Interviewer: The target is a helix-turn-helix transcriptional regulator from Bacteria, and the chain shown may be only one domain of it.
Target sequence: MNRRSGCKDARFSVLTPRERDVMAYVAMGKPNKIIAAELGVSQRTIEAHRARIFQKMRVRNAVELARRLLAP
Starting nanobody, the first reference: EVQLVESGGGQVETGGSLRLSCQASGSTSSISWMAWFRQRPGKEREFVATILWRSGSTTYGSSVKGRFTISRDNAKSTVYLQMNSLKPEDTAVYYCYAFSESSASWGQGTQVTVSS

In silico complex, binder last:
């Protein structure tokens, strides 16, 4: 199944700009240490962002997050 | 909403190179990050490379790291994927993906075929 159309999700708009950046890495399966280094912040900060992203997107883990982002 | 158009796919020999392009249009000022995914025959779509729009930070899938380079031209809202040292296992449909403030968009895909 080939999907080209945009997918709107009201929960995307409740993410902060930083949360959207972090979500890119989390959804791709990157460990918190790598994300922290790439974004110049602590691992604790990434853990907090990760938790808020999961709550806001109503997913339990990175695999569910990835599926949500990649769904048509 | 963002519309994405890929180009640059084709057939190439093992060890060869290709450069894919993805032109974004529409609400491009709201783009947070862009990415390339691919779907190999009989497999699910898999992550290839991501570029964060503001910082320019990039990350790659383990199977392509060191061989592929994602880059951007913000003035043209265009993302590129330079693919070097291509292998038959890189044969796939390559998809451009844009994540914006309120939506996510896919391109139509461009076929890359690497012959032995």
């Amino acid at each position: 199944m080939n999907r080209r159309s945009g997918c709107k999700d009201a929960r995307f708009s409740v993410l902060t700009p930083r949360e959207r950046d972090v979500m890119a890495y989390v959804a791709m399966g990157k460990p918190n240490k790598i994300i922290a280094a790439e974004l110049g912040v602590s691992q604790r900060t990434i853990e907090a962002h990760r938790a808020r992203i999961f709550q806001k997107m109503r997913v339990r883990n990175a695999v569910e997050l990835a599926r949500r982002l990649l769904a048509p | 909403e963002v519309q994405l158009v890929e180009s640059g796919g084709g057939q190439v020999e093992t060890g060869g190179s290709l450069r894919l392009s993805c032109q974004a249009s529409g609400s491009t000022s709201s783009i947070s990050w862009m990415a390339w995914f691919r779907q190999r025959p009989g497999k699910e779509r898999e992550f290839v490379a991501t570029i964060l729009w503001r910082s320019g930070s990039t990350t790659y899938g383990s199977s392509v790291k060191g061989r592929f380079t994602i880059s951007r031209d913000n003035a043209k809202s265009t993302v590129y994927l330079q693919m070097n040292s291509l292998k038959p296992e890189d044969t796939a449909v390559y998809y451009c993906y844009a994540f914006s403030e309120s939506s996510a968009s896919w391109g139509q895909g461009t076929q890359v075929t690497v012959s032995s």
Everything said here about binding, from the shapes of the complexes to the effect of each substitution, is inferred by computation and has not been observed in an experiment. The first round is L52Y. What does the leucine do before it is replaced?

Designer: L52 sits in CDR2, counting straight along the chain, and its side chain rests against the target's D21 and Y25, both on helices. Putting tyrosine there is predicted to be strongly deleterious, so the reference keeps L52. The model cannot place Y52 with confidence, so there are no new contacts to read. A plausible reason is size: tyrosine is much bulkier than leucine, and it brings a polar hydroxyl to a spot that held a purely nonpolar side chain.

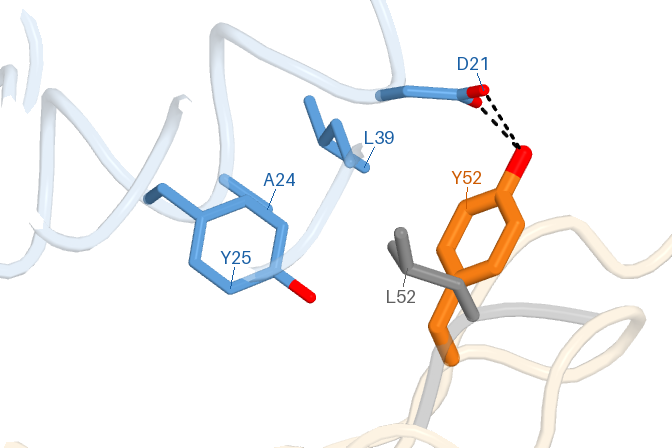
L52Y in close-up, with the old side chain gray, the new one orange and the target's D21, A24, Y25 and L39 blue. Here and below, any dashes link polar atoms that lie close in one sampled model; the description keeps to bonds found in a majority of the models.

Interviewer: The next round pairs two substitutions, S57A + F99W. Where are those residues?

Designer: S57 is in CDR2 and makes only marginal contact with the target's Y25 and E38. F99 is in CDR3 and is far more involved, lying against F12, R20, M23 and L69 of the target. The pair scores below the reference, a plain loss, and neither change is kept. A57 sits much as S57 did. W99 still meets R20, M23 and L69 and reaches M57, but it no longer touches F12, and the binder's S103 loses its contact with the target's K8. Tryptophan's extra bulk may fit this patch poorly, though the round cannot separate the two substitutions.

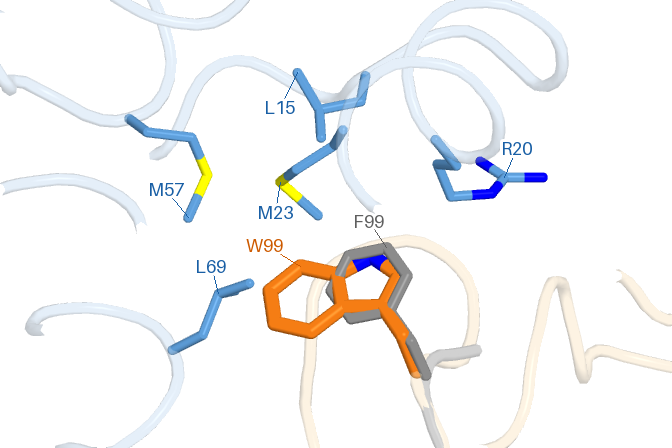
F99W in close-up, with the old binder laid onto the new pose and the target's L15, R20, M23, M57 and L69 drawn.

Interviewer: Now W33F, one aromatic residue for another. What is the tryptophan doing?

Designer: W33, in CDR1, lies against the target's A24 and M28, and its side chain hydrogen-bonds to the backbone of R20. The substitution is predicted to destabilize the complex strongly, so W33 stays. F33 keeps only the contact with A24. Around it, the binder's T50 picks up M28, but S32 loses its hydrogen bond to R20, E101 comes away from R20, and S103 comes away from K8. Phenylalanine is smaller and has no polar group on its ring, so it cannot replace the lost hydrogen bond, which is a likely part of the cost.

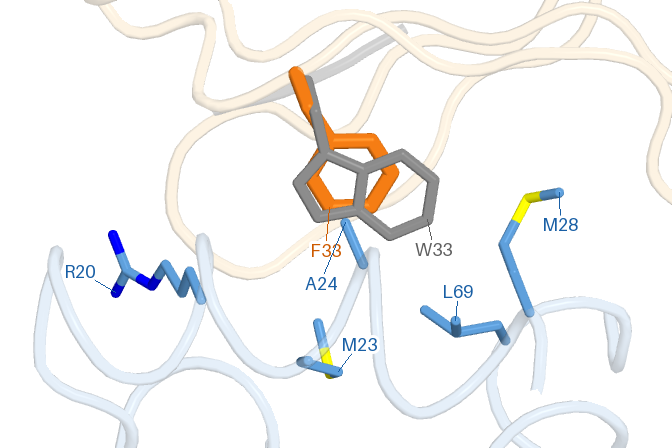
W33F in close-up, with the target's R20, M23, A24, M28 and L69 drawn.

Interviewer: S103G removes a side chain altogether. What did the serine touch?

Designer: S103 is in CDR3, and it rests against K8, on a strand of the target. Glycine is predicted to be deleterious here, a plain step down, and the reference is unchanged. G103 leaves K8 and only grazes F12, while the neighboring E101 no longer lies against R20. Glycine offers no side chain to make contact, and it also makes a loop more flexible; either could contribute.

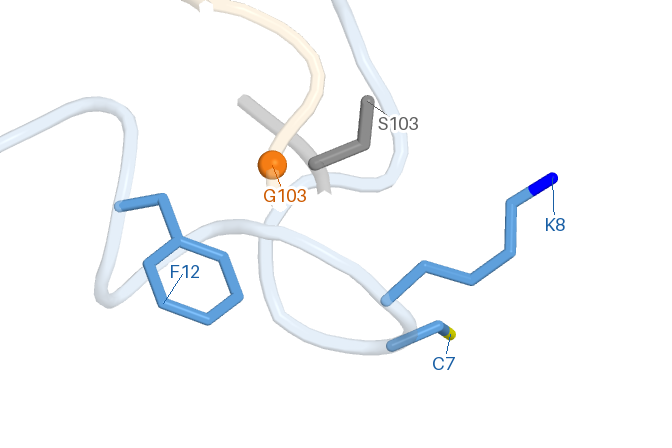
S103G in close-up, with the target's C7, K8 and F12 drawn.

Interviewer: Back to CDR2, with L52H. The leucine still faces D21 and Y25?

Designer: It does, with the same two contacts. Histidine scores far below the reference, and L52 is retained. The predicted position of H52 is too uncertain to say what it touches. The inference has to rest on the residue itself: histidine's ring is polar, and it replaces a greasy side chain that was in contact with the target.

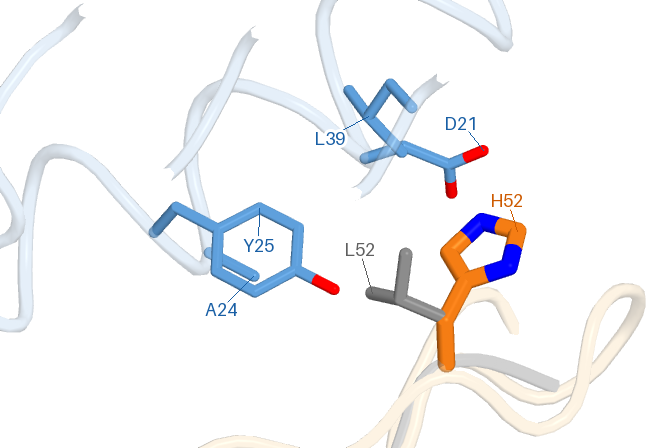
L52H in close-up, with the variant laid onto the earlier design's pose and the target's D21, A24, Y25 and L39 drawn.

Interviewer: And L52A, which stays nonpolar but shrinks the side chain?

Designer: The starting contacts are again D21 and Y25. Alanine is predicted to be strongly damaging to binding, and it is not carried forward. Once more the new residue has no trustworthy placement. Alanine is nonpolar, as leucine is, so the likelier problem is that it is too short to fill the same space.

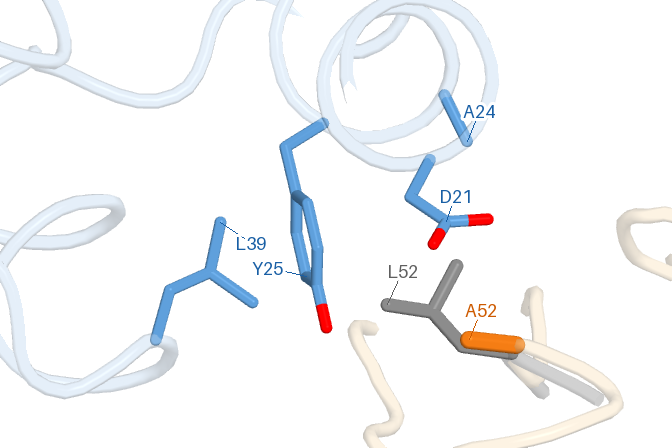
L52A in close-up, with the target's D21, A24, Y25 and L39 drawn.

Interviewer: The following round is another pair, S57A + A104K. What does each position contribute beforehand?

Designer: S57 has its marginal contact with Y25 and E38. A104, in CDR3, is joined to the target's C7 by a hydrogen bond between the two backbones, and its small side chain adds little. Together the substitutions are predicted to be beneficial, and both enter the reference. K104 keeps the backbone link to C7. Its side chain now lies along C7, F12 and L69 and hydrogen-bonds to the backbone of R68, L69 and A71. A57 still brushes Y25. Lysine is long and has a polar end, so it can offer both kinds of contact. That makes it the natural suspect for the gain, but the pair was tested as a unit.

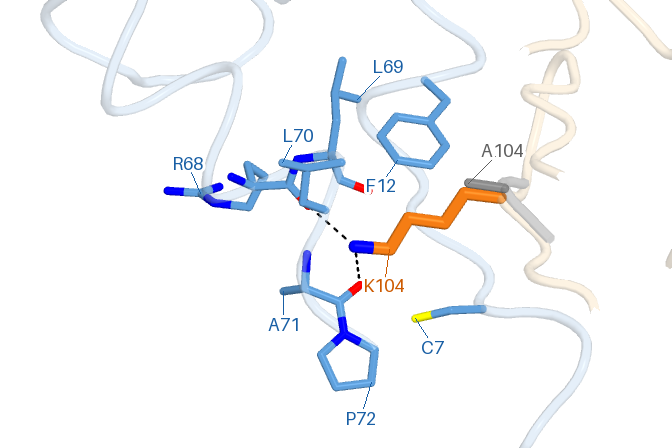
A104K in close-up, with the target's C7, F12, R68, L69, L70, A71 and P72 drawn.

Interviewer: With that new reference, L52V. How does this compare on paper?

Designer: Valine is nonpolar and branched like leucine, only a little shorter, and L52 is still in contact with D21 and Y25. The variant is predicted to destabilize the complex, though the drop is not among the large ones, and leucine remains. V52 holds on to D21 but loses Y25. The shorter side chain probably falls short of the tyrosine.

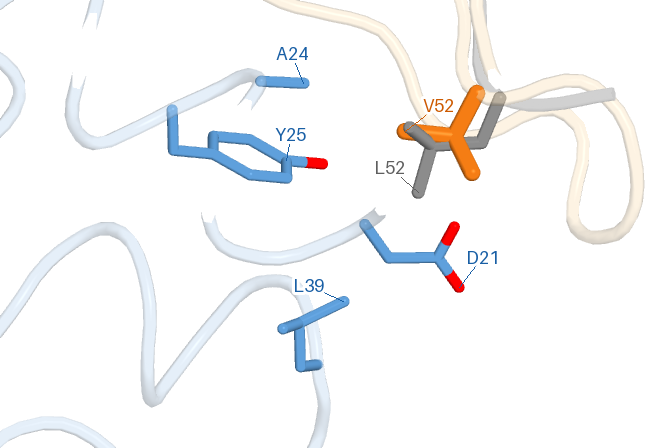
L52V in close-up, with the target's D21, A24, Y25 and L39 drawn.

Interviewer: Next, L52A + R54Y. What is R54 doing?

Designer: Very little: R54, also in CDR2, just grazes the target's P17, while L52 has its usual two partners. The pair is predicted to be strongly deleterious, and neither substitution is adopted. Y54 does settle against P17, but A52 is left with only a faint contact with D21. The new aromatic contact evidently does not make up for the deficit, which fits the idea that alanine is too small at position 52.

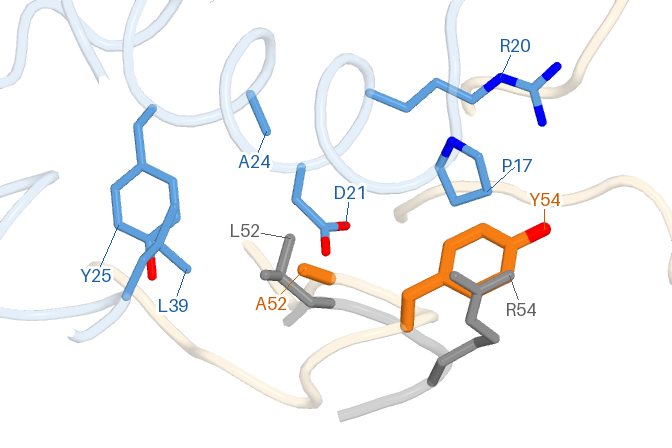
L52A + R54Y in close-up, with the target's P17, R20, D21, A24, Y25 and L39 drawn.

Interviewer: T59S trims a single methyl group. What is the threonine touching?

Designer: T59, in CDR2, lies against the target's Y25, M28 and K30. Serine is predicted to be neutral, and the reference keeps threonine. S59 still meets Y25 and M28, and it hydrogen-bonds to K30 and E38. Elsewhere, the side chain of the binder's W106 gains a hydrogen bond to the backbone of L70. Serine retains the hydroxyl, so the small loss of nonpolar surface may simply be balanced by polar contacts.

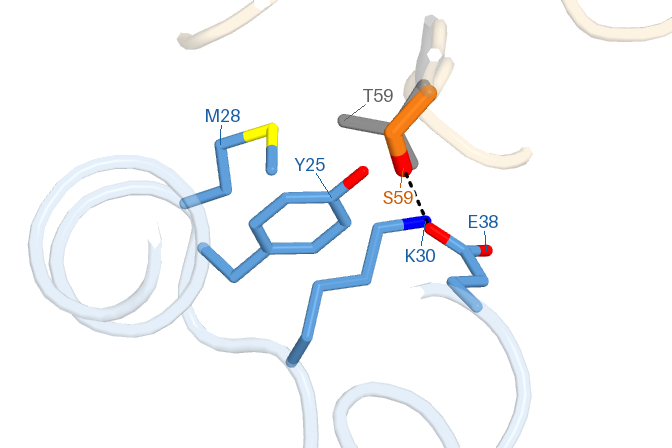
T59S in close-up, with the target's Y25, M28, K30 and E38 drawn.

Interviewer: Then L52K + E101P. What is at stake at position 101?

Designer: E101, in CDR3, shares a backbone-to-backbone hydrogen bond with the target's S13 and rests against R20. L52 is against D21 and Y25. This combination scores far below the reference, so both original residues stay. K52 forms a salt bridge with D21 but gives up Y25. P101 shifts its backbone link to F12 and touches S13 and R20. The binder also loses S32's contact with R20, S102's backbone link to D9 and S103's contact with K8. Proline stiffens a loop and lysine puts a charge where leucine was; the result cannot be divided between them.

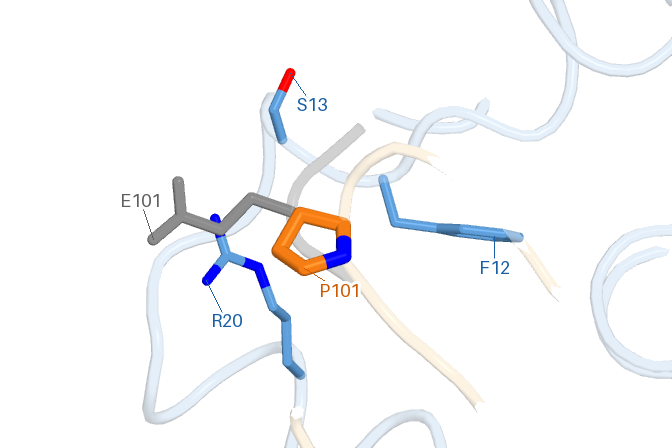
E101P in close-up, with the target's F12, S13 and R20 drawn.

Interviewer: T58N is a polar-for-polar exchange. Does T58 do much?

Designer: Not directly. It sits in CDR2 with slight contact to Y25 and E38. Asparagine is predicted to be advantageous, and N58 joins the reference. Its own contacts are as slight as before; what changes is next door, where T59 gains a hydrogen bond to E38. That may help, but the contacts do not fully explain the improvement.

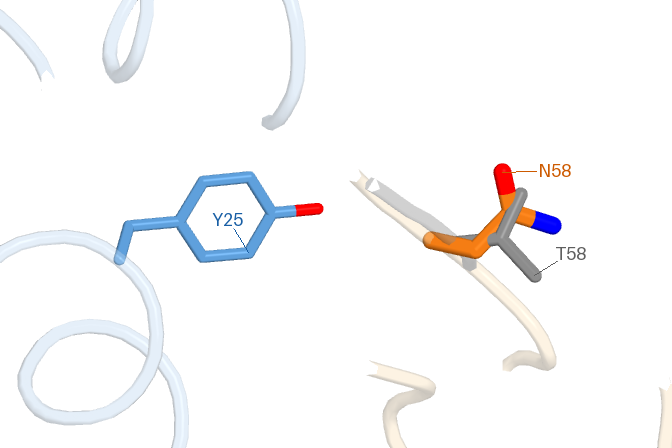
T58N in close-up, with the target's Y25 drawn.

Interviewer: Y97E puts an acid in CDR3. What does the tyrosine hold?

Designer: Y97 lies against the target's L69, and its side chain hydrogen-bonds to that residue's backbone. Glutamate is predicted to be severely damaging, so Y97 remains. E97 has no lasting contact with the target, and the whole binder shifts. A57 moves against Y25, while S32 loses R20, W33 loses its hydrogen bond to the R20 backbone, and T59 loses Y25. A charged side chain without an aromatic ring is a poor substitute beside a leucine, which probably explains part of the drop.

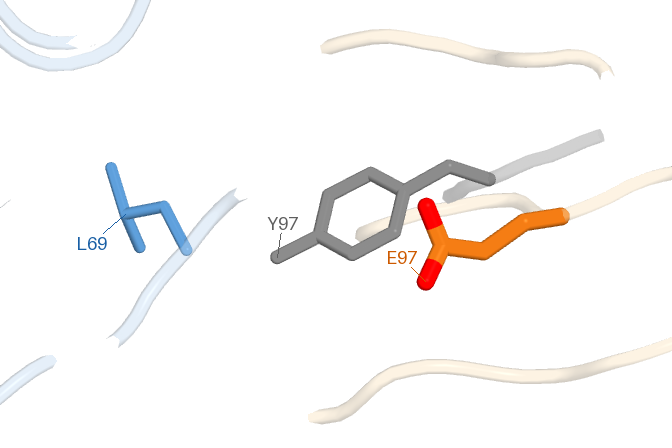
Y97E in close-up, with the target's L69 drawn.

Interviewer: L52N keeps roughly the size of leucine but makes it polar. Same contacts beforehand?

Designer: Yes, D21 and Y25. Asparagine scores below the reference, by a plain margin, and is set aside. N52 hydrogen-bonds to D21 but no longer rests against either residue, and the binder's E1 picks up a contact with G6. The likely lesson is that one polar contact does not repay the nonpolar contact given up.

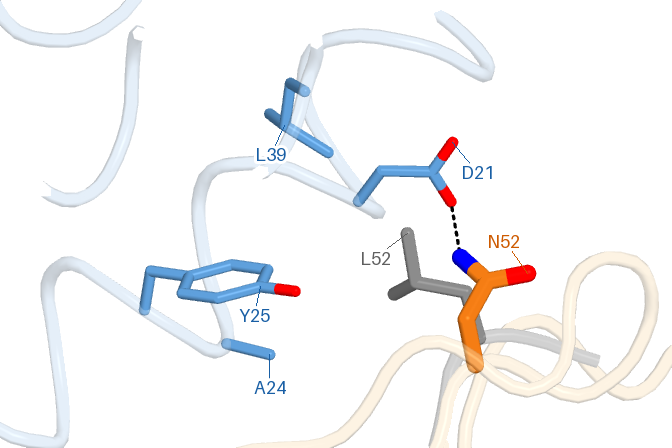
L52N in close-up, with the target's D21, A24, Y25 and L39 drawn.

Interviewer: F99L swaps an aromatic ring for a smaller nonpolar side chain. What is around it?

Designer: F99 is against F12, R20, M23 and L69. Leucine is predicted to stabilize the complex further, and L99 becomes part of the reference. It keeps F12, R20 and M23 and releases L69. E1 now lies against G6, and S32 hydrogen-bonds to R20; less helpfully, the binder's R45 comes near the target's R3, which has the same charge. A compact nonpolar side chain seems to suit this patch, perhaps by letting its neighbors settle.

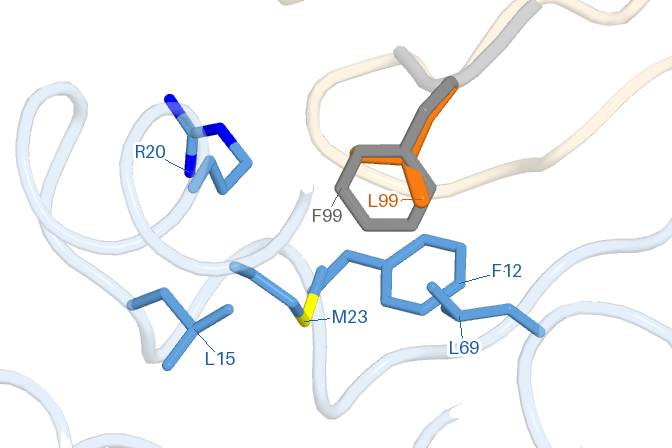
F99L in close-up, with the target's F12, L15, R20, M23 and L69 drawn.

Interviewer: T59A + K104N alters two residues that both have many contacts. Which ones?

Designer: T59 rests against Y25, M28 and K30 and hydrogen-bonds to K30 and E38. K104 has its backbone link to C7, its contacts with C7, F12 and L69, and its hydrogen bonds to the backbone of R68, L69 and A71. The double change is predicted to be tolerated, about level with the reference, which stays as it was. A59 keeps Y25 and M28 but loses the hydrogen bonds. N104 touches F12 and hydrogen-bonds to R11 and to the L69 backbone. E101 gains a backbone link to F12 and a contact with S13, while E1 leaves G6, R45 moves away from R3, and S102 loses its backbone link to D9. Asparagine is shorter than lysine but still polar, which may preserve enough; an offset between the two changes is also possible.

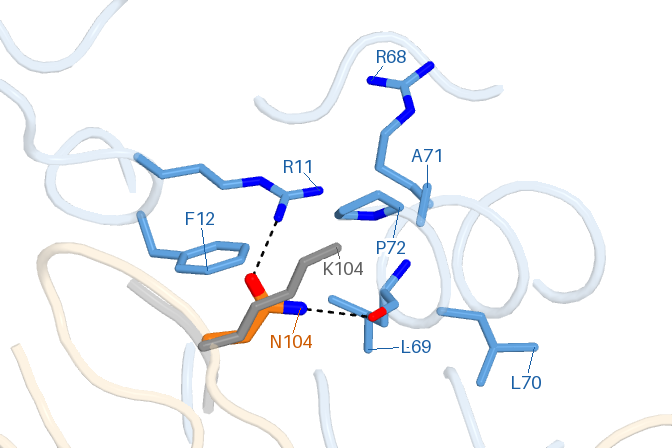
K104N in close-up, with the target's R11, F12, R68, L69, L70, A71 and P72 drawn.

Interviewer: N58I + Y97L makes both positions nonpolar. What do they touch now?

Designer: N58 has its slight contact with Y25 and E38, and Y97 has L69, through both packing and the hydrogen bond to its backbone. The pair is predicted to be strongly deleterious, and both residues are kept. I58 only skims E38, T59 loses its hydrogen bond to E38, and L97 has no steady partner on the target, though R45 does move away from R3. Leucine lacks tyrosine's ring and hydroxyl, a plausible cause, but the share due to N58I is unknown.

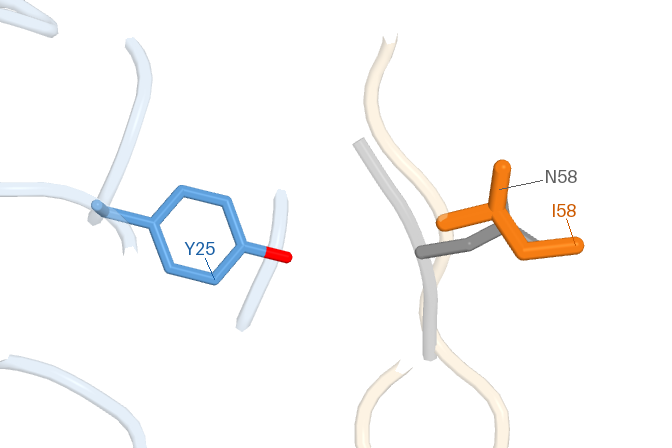
N58I in close-up, with the target's Y25 drawn.

Interviewer: W33D + S100M comes next. What is in place at those two positions?

Designer: W33 hydrogen-bonds to the backbone of R20 and now rests against A24 and L69. S100, in CDR3, has a faint contact with F12 and R20. The pair scores far below the reference and is not adopted. Neither new side chain can be placed reliably. Aspartate is small and charged, so it cannot supply tryptophan's broad nonpolar surface; what methionine adds or costs is unclear.

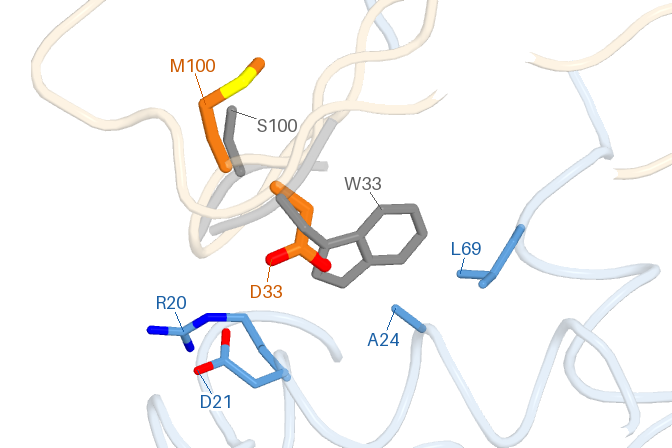
W33D + S100M in close-up, with the variant laid onto the earlier design's pose and the target's R20, D21, A24 and L69 drawn.

Interviewer: And T50F + E101Y, which adds two aromatic rings?

Designer: T50, in CDR2, has a light touch on A24 and M28, while E101 has its backbone link to S13 and its contact with R20. The outcome is predicted to be neutral, so the reference stands. F50 lies against A24, Y25 and M28, and W33 and F37 both reach M28. Y101 keeps the backbone link to S13 and touches that residue, but not R20. W106 gains a hydrogen bond to the L70 backbone and R45 moves away from R3, while T59 loses M28 and its hydrogen bond to K30. The added nonpolar contact may be offset by those losses.

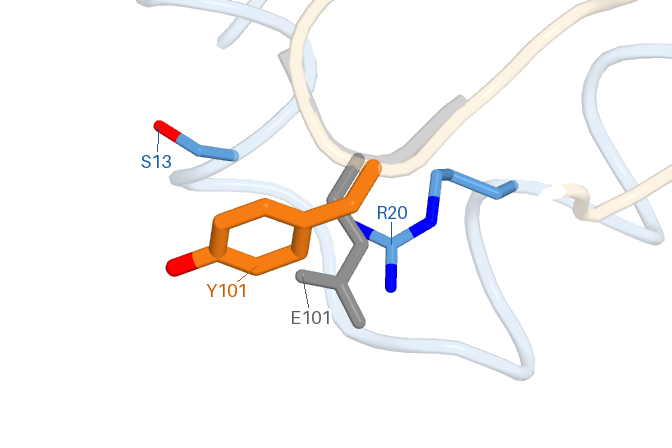
E101Y in close-up, with the target's S13 and R20 drawn.

Interviewer: Which design stands as the overall best, and what does it carry?

Designer: It is the reference after F99L, with four substitutions relative to the start: S57A, T58N, F99L and A104K. It is predicted to be far better than the starting nanobody, and its modelled interface is a confident one.
Final sequence: EVQLVESGGGQVETGGSLRLSCQASGSTSSISWMAWFRQRPGKEREFVATILWRSGANTYGSSVKGRFTISRDNAKSTVYLQMNSLKPEDTAVYYCYALSESSKSWGQGTQVTVSS

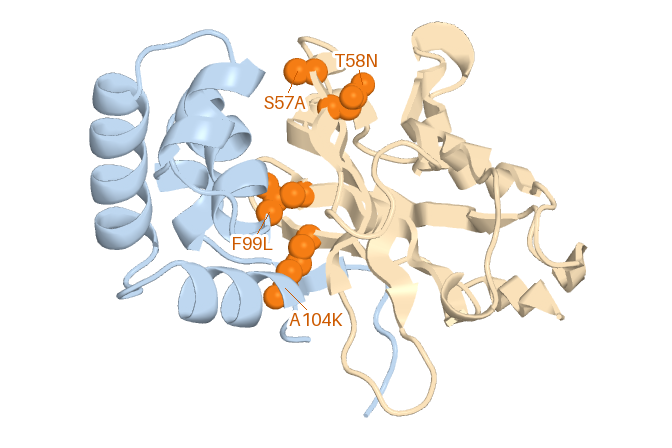
The whole final complex, with the target pale blue, the binder pale orange and the side chains that differ from the start shown as orange spheres.

Interviewer: So what does this target want from a binder?

Designer: The predictions favor a nonpolar core with hydrogen bonds around it. At position 52, facing D21 and Y25, they favor leucine: every replacement tried scores lower, whether smaller, larger, polar or charged, although the lysine came with a second change. Reaching D21 with a polar group is no substitute for nonpolar contact there.

Position 33 favors tryptophan, which combines a broad surface with a hydrogen bond to the R20 backbone. Position 97 favors tyrosine, which does something similar at L69. Acids fare badly at both, though at 33 the acid was tested only in a pair. Position 99 favors a compact nonpolar side chain against F12, R20 and M23; leucine beats phenylalanine, while tryptophan appears only in a losing pair.

At 104, a polar side chain that can reach the backbone near the target's end looks useful. Lysine arrived together with S57A, and asparagine held level alongside T59A, so neither is proven best. Position 103 prefers serine to glycine, and 58 prefers asparagine to threonine, for reasons the contacts leave partly open.

Some positions look more forgiving. Serine is tolerated at 59, and alanine may be too. Tyrosine at 101 is tolerated alongside T50F, so the glutamate's charge may not be essential, while proline there appears only in a failing pair. What the predictions advise against is trading nonpolar contact at the core for an isolated charge or hydrogen bond, or assuming that a bigger side chain, or a longer list of contacts, means better binding.